# Side-chain swaps in a nanobody against a DUF4367 protein

The target is a DUF4367 domain-containing protein from Clostridiaceae, and the sequence used may be just one domain of it.

Target sequence: MKKNASILLLIALAFTLLACKKDIPEAAYMDFITQLEEMNFSVNAEVTDKDILQGERRWLTVNETEHITVYLYDSGSSMEKDASNIDEGGTGYHNGNDSVEISWVSYPHFYKTDNIIILYVGEDETMIHALEDILGDQFAGYQG

Starting nanobody (VHH): EVQLVESGGGLVQAGGSLRLSCVASGIDVSTSSLAWYRQPPGNERDWVATINELYKAYADSVKGRFTVSRDNAKNTLYLQMNSLEPEDTATYYCWDDANKIWGQGTLVTVSS

The predicted pose of the binder on its target:
């Protein structure tokens, strides 16, 4: 780089580094995992690519057999906005320009707290009761 | 070394049907998240449908007319397209989300 452009490049580089990644609060997510573990569930978590929802996605394997998806948002308001895009039955997602119809392989159960959305697709009553104890009522999906 | 090869495109009259195929190698279709996209002439690629272990999902513009499916024995993803409209004219692409790999595309032309 030429010397007379160095200060401008350094400022641009510093600005780029500072603005490169949003901080996504993880406290609620880690607390959720801790509560599952306190109830004697084993949890293995992976970061995975986004899907239909806008949040950063984590794929949890619970007791080696059940799977939970957690979506992390940069704020509670961002989470609530995306949660509002899910219809009551959990089979539609509409965010203004995008419209998606979903056919789940089992029963979807959507929960939300703080800056996260939690999705369980399944029928395991032990898992459903644990999620209700930690998170309260579903906001969308199969309501029984 | 992941490879996706689409076929089944062609010229069809409005109201007609086509089935597109996407033969995969280097991945196991039964455990993959795979999608169909389409690119109308002069436009961007638009998402059409996804299939994975949890769900099938469809863009609102194709719901009820298109069905995504897979044949695990043939390691092949399908898109059944019914009640075709001229607006469905596009090059259709298969997409593997995990590896970020596109197929070469297959052209579908729907005439009035």
């Amino acid at each position: 780089m030429k010397k007379n452009a160095s200060i401008l490049l350094l400022i641009a580089l510093a600005f780029t580094l500072l603005a490169c990644k949003k901080d996504i609060p993880e406290a609620a997510y880690m607390d959720f995992i801790t509560q599952l573990e306190e109830m004697n569930f084993s949890v293995n978590a992976e970061v995975t690519d986004k899907d239909i929802l806008q949040g950063e996605r984590r794929w949890l394997t619970v007791n080696e057999t059940e799977h939970i998806t957690v979506y992390l948002y940069d704020s509670g308001s961002s989470m609530e906005k995306d949660a509002s895009n899910i219809d009551e039955g959990g089979t539609g997602y509409h965010n203004g320009n995008d419209s998606v119809e979903i056919s789940w392989v089992s029963y979807p159960h959507f929960y939300k707290t703080d800056n996260i959305i939690i999705l369980y697709v399944g029928e395991d009553e032990t898992m459903i009761h644990a999620l209700e104890d930690i998170l309260g009522d579903q906001f969308a999906g199969y309501q029984g | 070394e992941v490879q996706l090869v689409e076929s089944g495109g062609g010229l069809v009259q409005a109201g007609g049907s086509l089935r597109l195929s996407c033969v995969a190698s280097g991945i196991d279709v039964s455990t993959s998240s795979l999608a169909w996209y389409r690119q109308p002439p002069g436009n961007e690629r638009d998402w059409v449908a996804t299939i994975n272990e949890l769900y099938k999902a469809y863009a609102d513009s194709v719901k009820g007319r298109f069905t995504v499916s897979r044949d695990n024995a043939k390691n092949t993803l399908y898109l059944q397209m019914n009640s075709l409209e001229p607006e469905d004219t596009a090059t259709y692409y298969c997409w593997d989300d995990a590896n970020k790999i596109w197929g070469q595309g297959t052209l579908v032309t729907v005439s009035s």

The target's site comprises a strand running from S99 to W104, other strand residues including R57, W59 and V121, and loop residues D49 to I52 and V105. The binder's CDR2 initially pairs with the S99–W104 stretch through backbone hydrogen bonds, while CDR3 lies near the target's D49. All structures and changes in binding are computed, and none is measured. Numbering is sequential along each chain rather than by an antibody scheme, and swaps always refer to the binder.

## 1. Mutant E53R/D97Y

Versus the starting design, E53R/D97Y is predicted to bind worse. Originally, E53 in CDR2 only grazes the target's V105, and D97 in CDR3 sits near the like-charged target residue D49. The mutant cannot be placed reliably, so neither swap can be singled out.

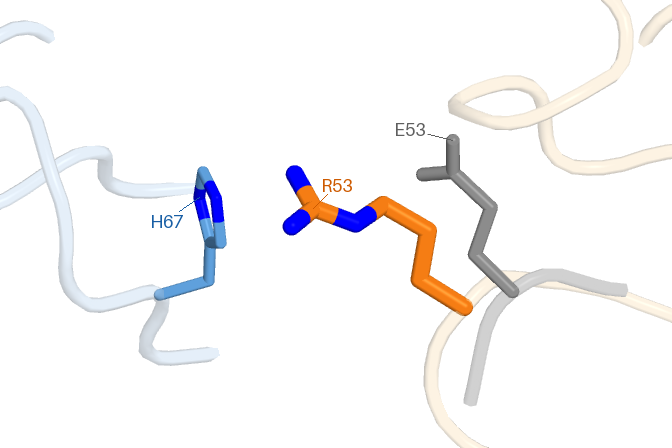
E53R near the target's H67, with the old side chain gray, the new one orange and target residues blue. Here and below, any dashes link polar atoms that lie close in one sampled model; the text goes by what most predictions agree on, which may be fewer bonds.

## 2. Mutant Y55S/Y58F

Compared with the starting design, Y55S/Y58F is at a predicted disadvantage. The binder's Y55 rests against the target's I52, I102 and W104, while Y58 makes a backbone hydrogen bond to the target's E101. No dependable pose emerges. Serine is plausibly too small and polar for the hydrophobic patch, although Y58F may contribute.

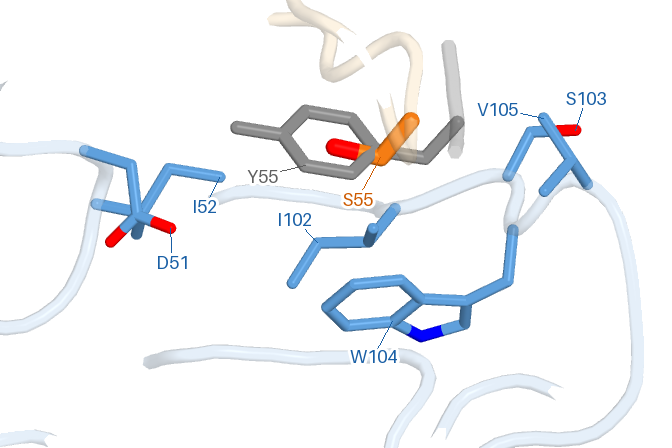
Y55S with the target's I52, I102 and W104.

## 3. Mutant Y58K

In terms of binding, Y58K presumably makes the binder far superior to the starting design. Lysine keeps the backbone hydrogen bond to the target's E101 and also lays its side chain against that residue. A flexible, positive side chain probably suits this acidic neighbor, though no salt bridge appears. Y58K is carried forward.

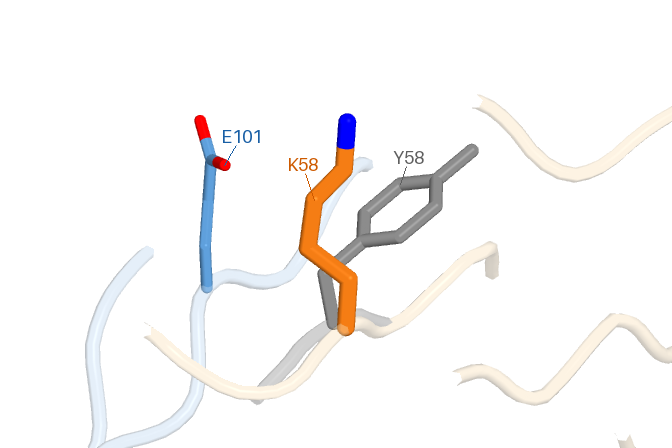
Y58K beside the target's E101.

## 4. Mutant K56A/K58Y

Versus the best design so far, K56A/K58Y is expected to bind worse. Alanine preserves the backbone bond from position 56 to the target's S103, but the restored tyrosine gives up the side-chain contact with the target's E101. Undoing Y58K could explain the loss, leaving the effect of K56A unresolved.

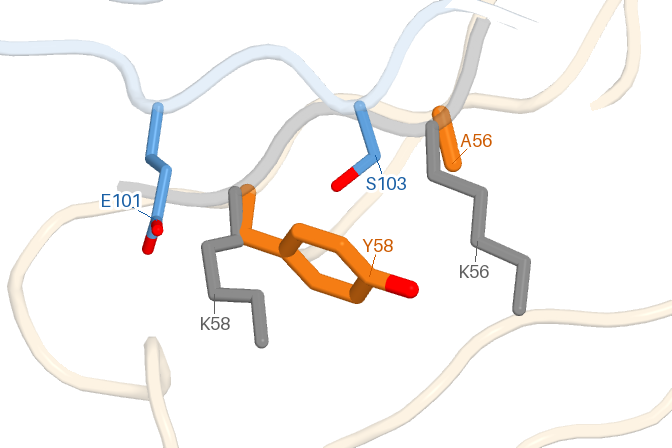
K56A and K58Y with the target's E101 and S103.

## 5. Mutant L54W/K56R

Between L54W/K56R and the best design so far, predicted binding is roughly a tie. In CDR2, L54 nestles against the target's W59, W104 and V121, whereas tryptophan retains only W59 of these, and the pose shifts. The backbone bonds to the target's V105 and S103 survive. The larger side chains appear tolerated together, but are not kept.

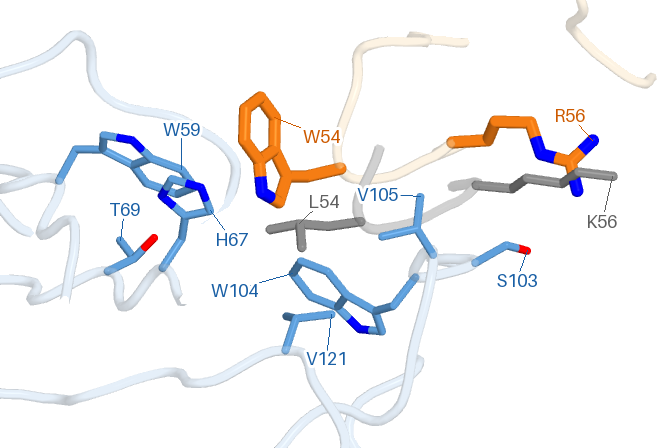
L54W and K56R amid the target's W59, S103, W104, V105 and V121.

## 6. Mutant E53L

For binding, E53L presumably leaves the binder on par with the best design so far. Like glutamate, leucine merely brushes the target's V105. Trading charge for hydrophobicity creates no substantial contact here, and E53 stays.

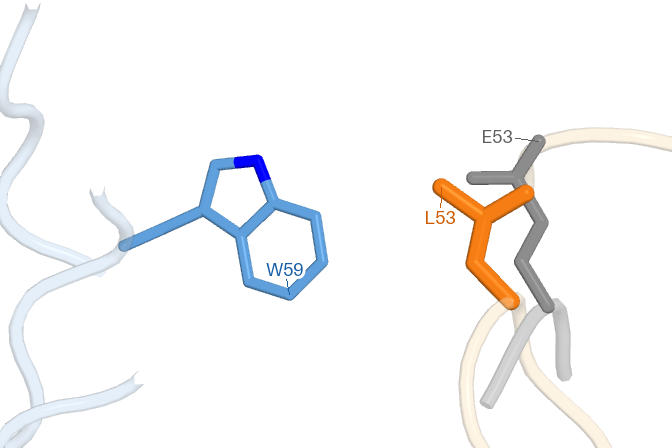
E53L near the target's W59.

## 7. Mutant Y55I/A57G

Versus the best design so far, Y55I/A57G binds far worse in the model. The swaps remove the ring lying against the target's I52, I102 and W104, and a methyl group lightly touching its I52 and V100 to I102. The resulting pose is uncertain. Branched isoleucine may fit the patch poorly, and glycine may loosen the paired CDR2 backbone.

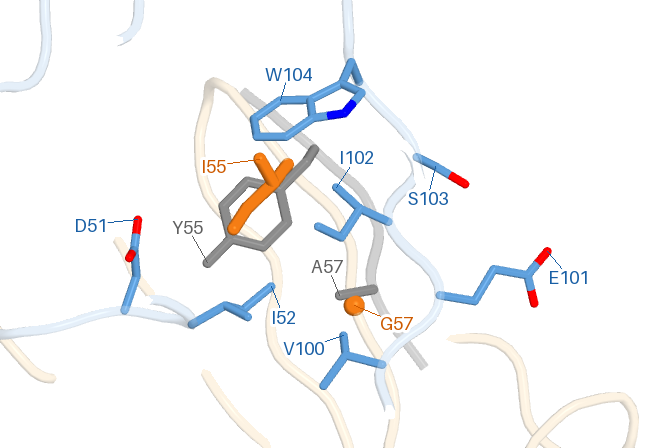
Y55I and A57G with the target's I52, V100, E101, I102 and W104.

## 8. Mutant N52R/D97Y

Set against the best design so far, N52R/D97Y has the predicted advantage. In CDR2, N52 has no lasting contact, but arginine forms a salt bridge with the target's D49 and a hydrogen bond to its K50 backbone, despite approaching its positive R57. Y97 removes a negative charge near D49 and only skims that residue.

Elsewhere, the binder's K100 loses its salt bridge to D49, and L54 gains packing against the target's V105. Better charge matching around the loop is a likely explanation, though neither swap is isolated. Both are carried forward.

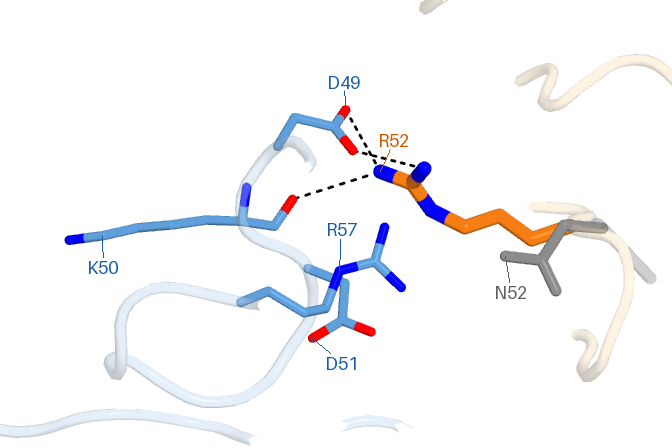
N52R with the target's D49, K50, D51 and R57.

## 9. Mutant E53Q/N99E

As a binder, E53Q/N99E is presumably superior to the best design so far. Glutamine settles against the target's W59, which glutamate scarcely reaches. Position 99 in CDR3 has no steady target contact before or after. The contacts point toward Q53, but an indirect effect of E99 remains possible, and both swaps are kept.

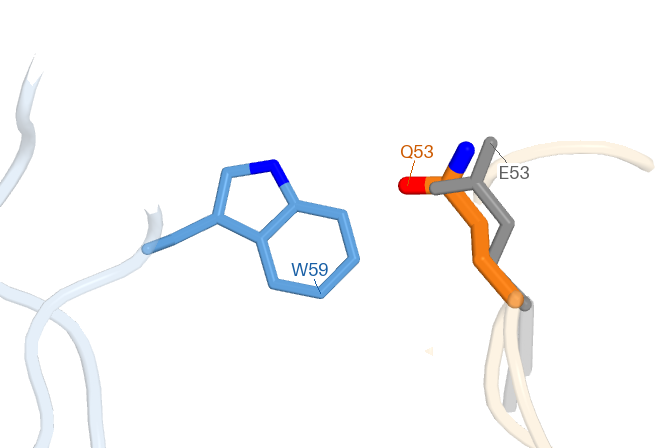
E53Q beside the target's W59.

## 10. Mutant L54G/A59K

Versus the best design so far, L54G/A59K is computed to bind far worse. Glycine retains the backbone bond to the target's V105 but forfeits leucine's packing with W59, V105 and V121. K59, like alanine, hardly touches the target's S99. The binder's D60 gains contacts with the target's V100 and E101 backbone, apparently too little to offset the emptied hydrophobic site or any cost of K59.

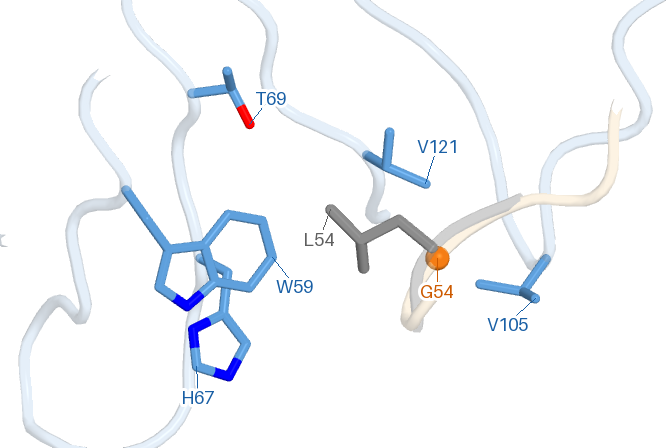
L54G among the target's W59, V105 and V121.

## 11. Mutant L54Y/Y55M

With L54Y/Y55M against the best design so far, the predicted advantage goes to the latter. Y54 adds hydrogen bonds to the target's D51 and R57 and lies against its W59 and W104, but stops packing with V105 and V121. M55 reaches the same partners as tyrosine. The new polar bonds may not repay the altered packing at either position.

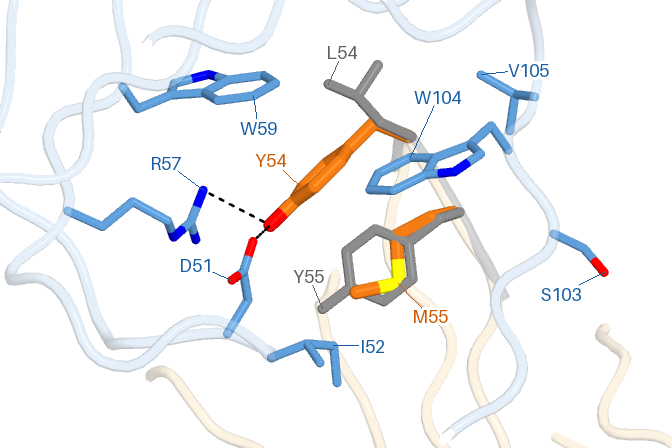
L54Y and Y55M with the target's D51, I52, R57, W59, W104 and V105.

## 12. Mutant K58S/Y97W

In binding terms, K58S/Y97W is presumably far inferior to the best design so far. Position 58 shows just its backbone bond to the target's E101 both before and after, and W97 is as marginal to the target's D49 as Y97. These contacts do not explain the drop.

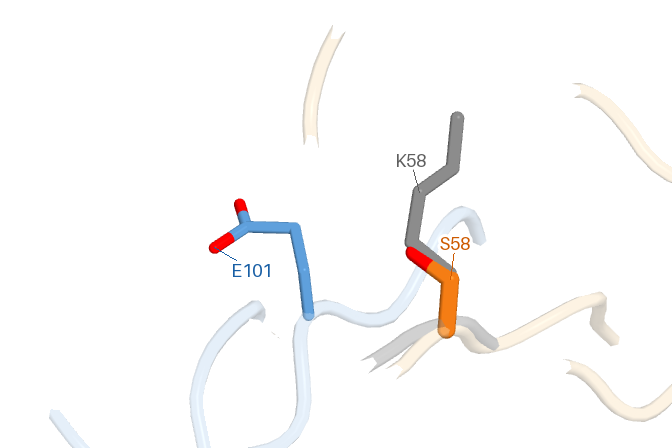
K58S beside the target's E101, with the old binder laid onto the new pose.

## 13. Mutant A59Y

Versus the best design so far, A59Y is predicted to bind far worse. This CDR2 alanine makes only glancing contact with the target's S99, and tyrosine leaves the complex without a trustworthy pose. There may be too little room for a ring beside the paired backbones.

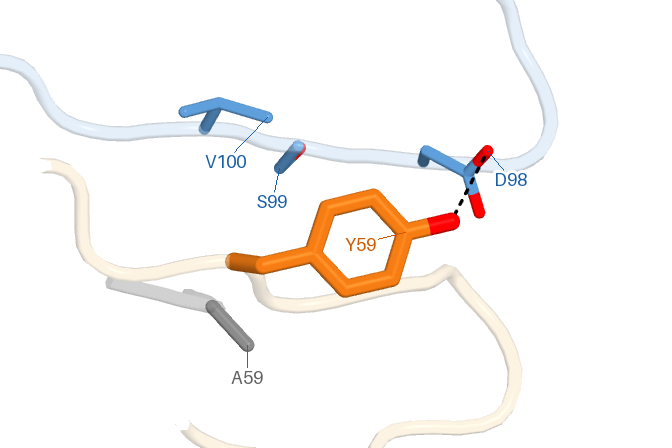
A59Y near the target's D98, S99 and V100.

## 14. Mutant K58S

When K58S meets the best design so far, the latter holds a large predicted advantage. The backbone bond to the target's E101 persists, which suggests that lysine's length or charge matters beyond its direct contacts. This swap alone is enough to produce a loss like that of mutant 12.

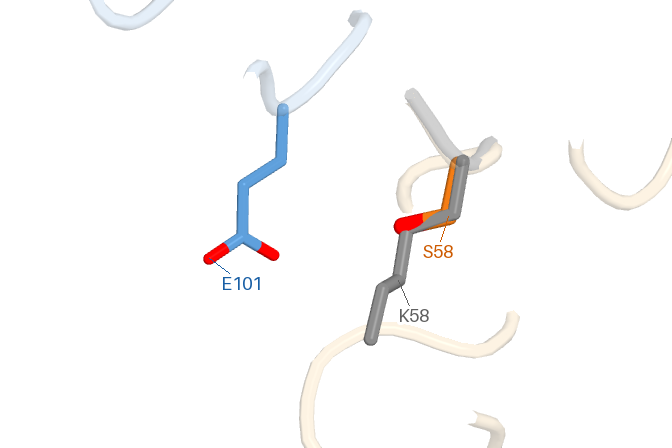
K58S next to the target's E101.

## 15. Mutant Y55F/K56S

Y55F/K56S presumably makes the binder inferior to the best design so far. Phenylalanine keeps the target's I52, I102 and W104 as partners and adds D51, while serine maintains the backbone bond to its S103. No contact loss accounts for the result, which could reflect the missing hydroxyl, the missing lysine or both.

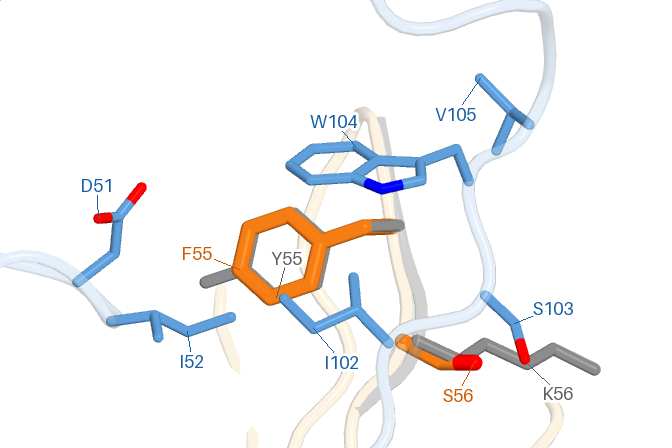
Y55F and K56S with the target's D51, I52, I102, S103 and W104.

## 16. Mutant K58R/Y97W

Versus the best design so far, K58R/Y97W is expected to bind worse. Arginine retains the backbone bond and adds packing and a salt bridge with the target's E101, while W97 stays peripheral to its D49. The decline is milder than with K58S/Y97W, consistent with a preference for a long, positive side chain. The contacts leave open whether R58 or W97 causes the shortfall.

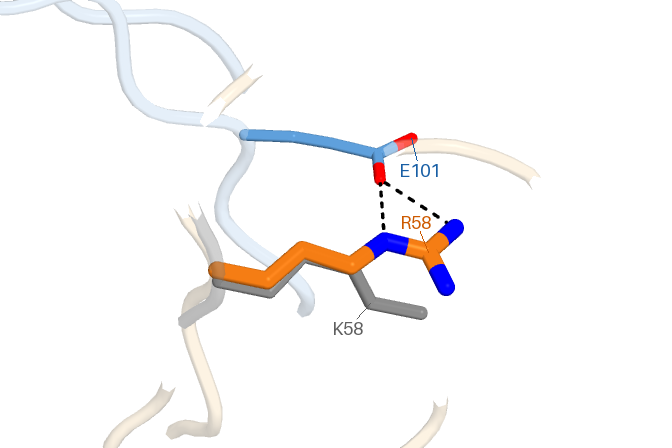
K58R beside the target's E101.

## Final design

The best design overall is mutant 9, carrying N52R/E53Q/Y58K/D97Y/N99E. It is predicted to bind far better than the start, with a confidently modelled interface.

Final sequence: EVQLVESGGGLVQAGGSLRLSCVASGIDVSTSSLAWYRQPPGNERDWVATIRQLYKAKADSVKGRFTVSRDNAKNTLYLQMNSLEPEDTATYYCWDYAEKIWGQGTLVTVSS

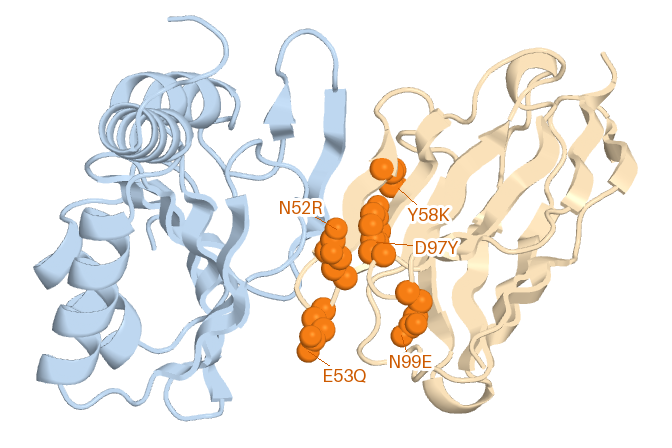
The whole final complex, with the target pale blue, the binder pale orange and side chains that differ from the start as orange spheres.

## What the target wants from a binder

The predictions favor a binder whose positions 54, 56, 58 and 60 pair with the target's backbone at V105, S103, E101 and S99. Framework residues W47 and K63 flank this pairing against the target's V100 and E101. The clearest side-chain preference is lysine at 58, where tyrosine and serine each fare much worse.

Hydrophobic bulk appears useful at 54 and 55. Leucine at 54 covers the target's W59, V105 and V121, and tyrosine at 55 covers its I52, I102 and W104. Near the target's D49, the models favor arginine at 52 combined with neutral tyrosine at 97. Glutamine at 53, against the target's W59, is favored together with glutamate at 99, and position 56 does well with a long, basic side chain.

The predictions argue against a bulky ring at 59 and, less firmly because the swaps come in pairs, against shrinking 54, 55, 56 or 57. An added hydrogen bond or salt bridge does not by itself ensure better predicted binding.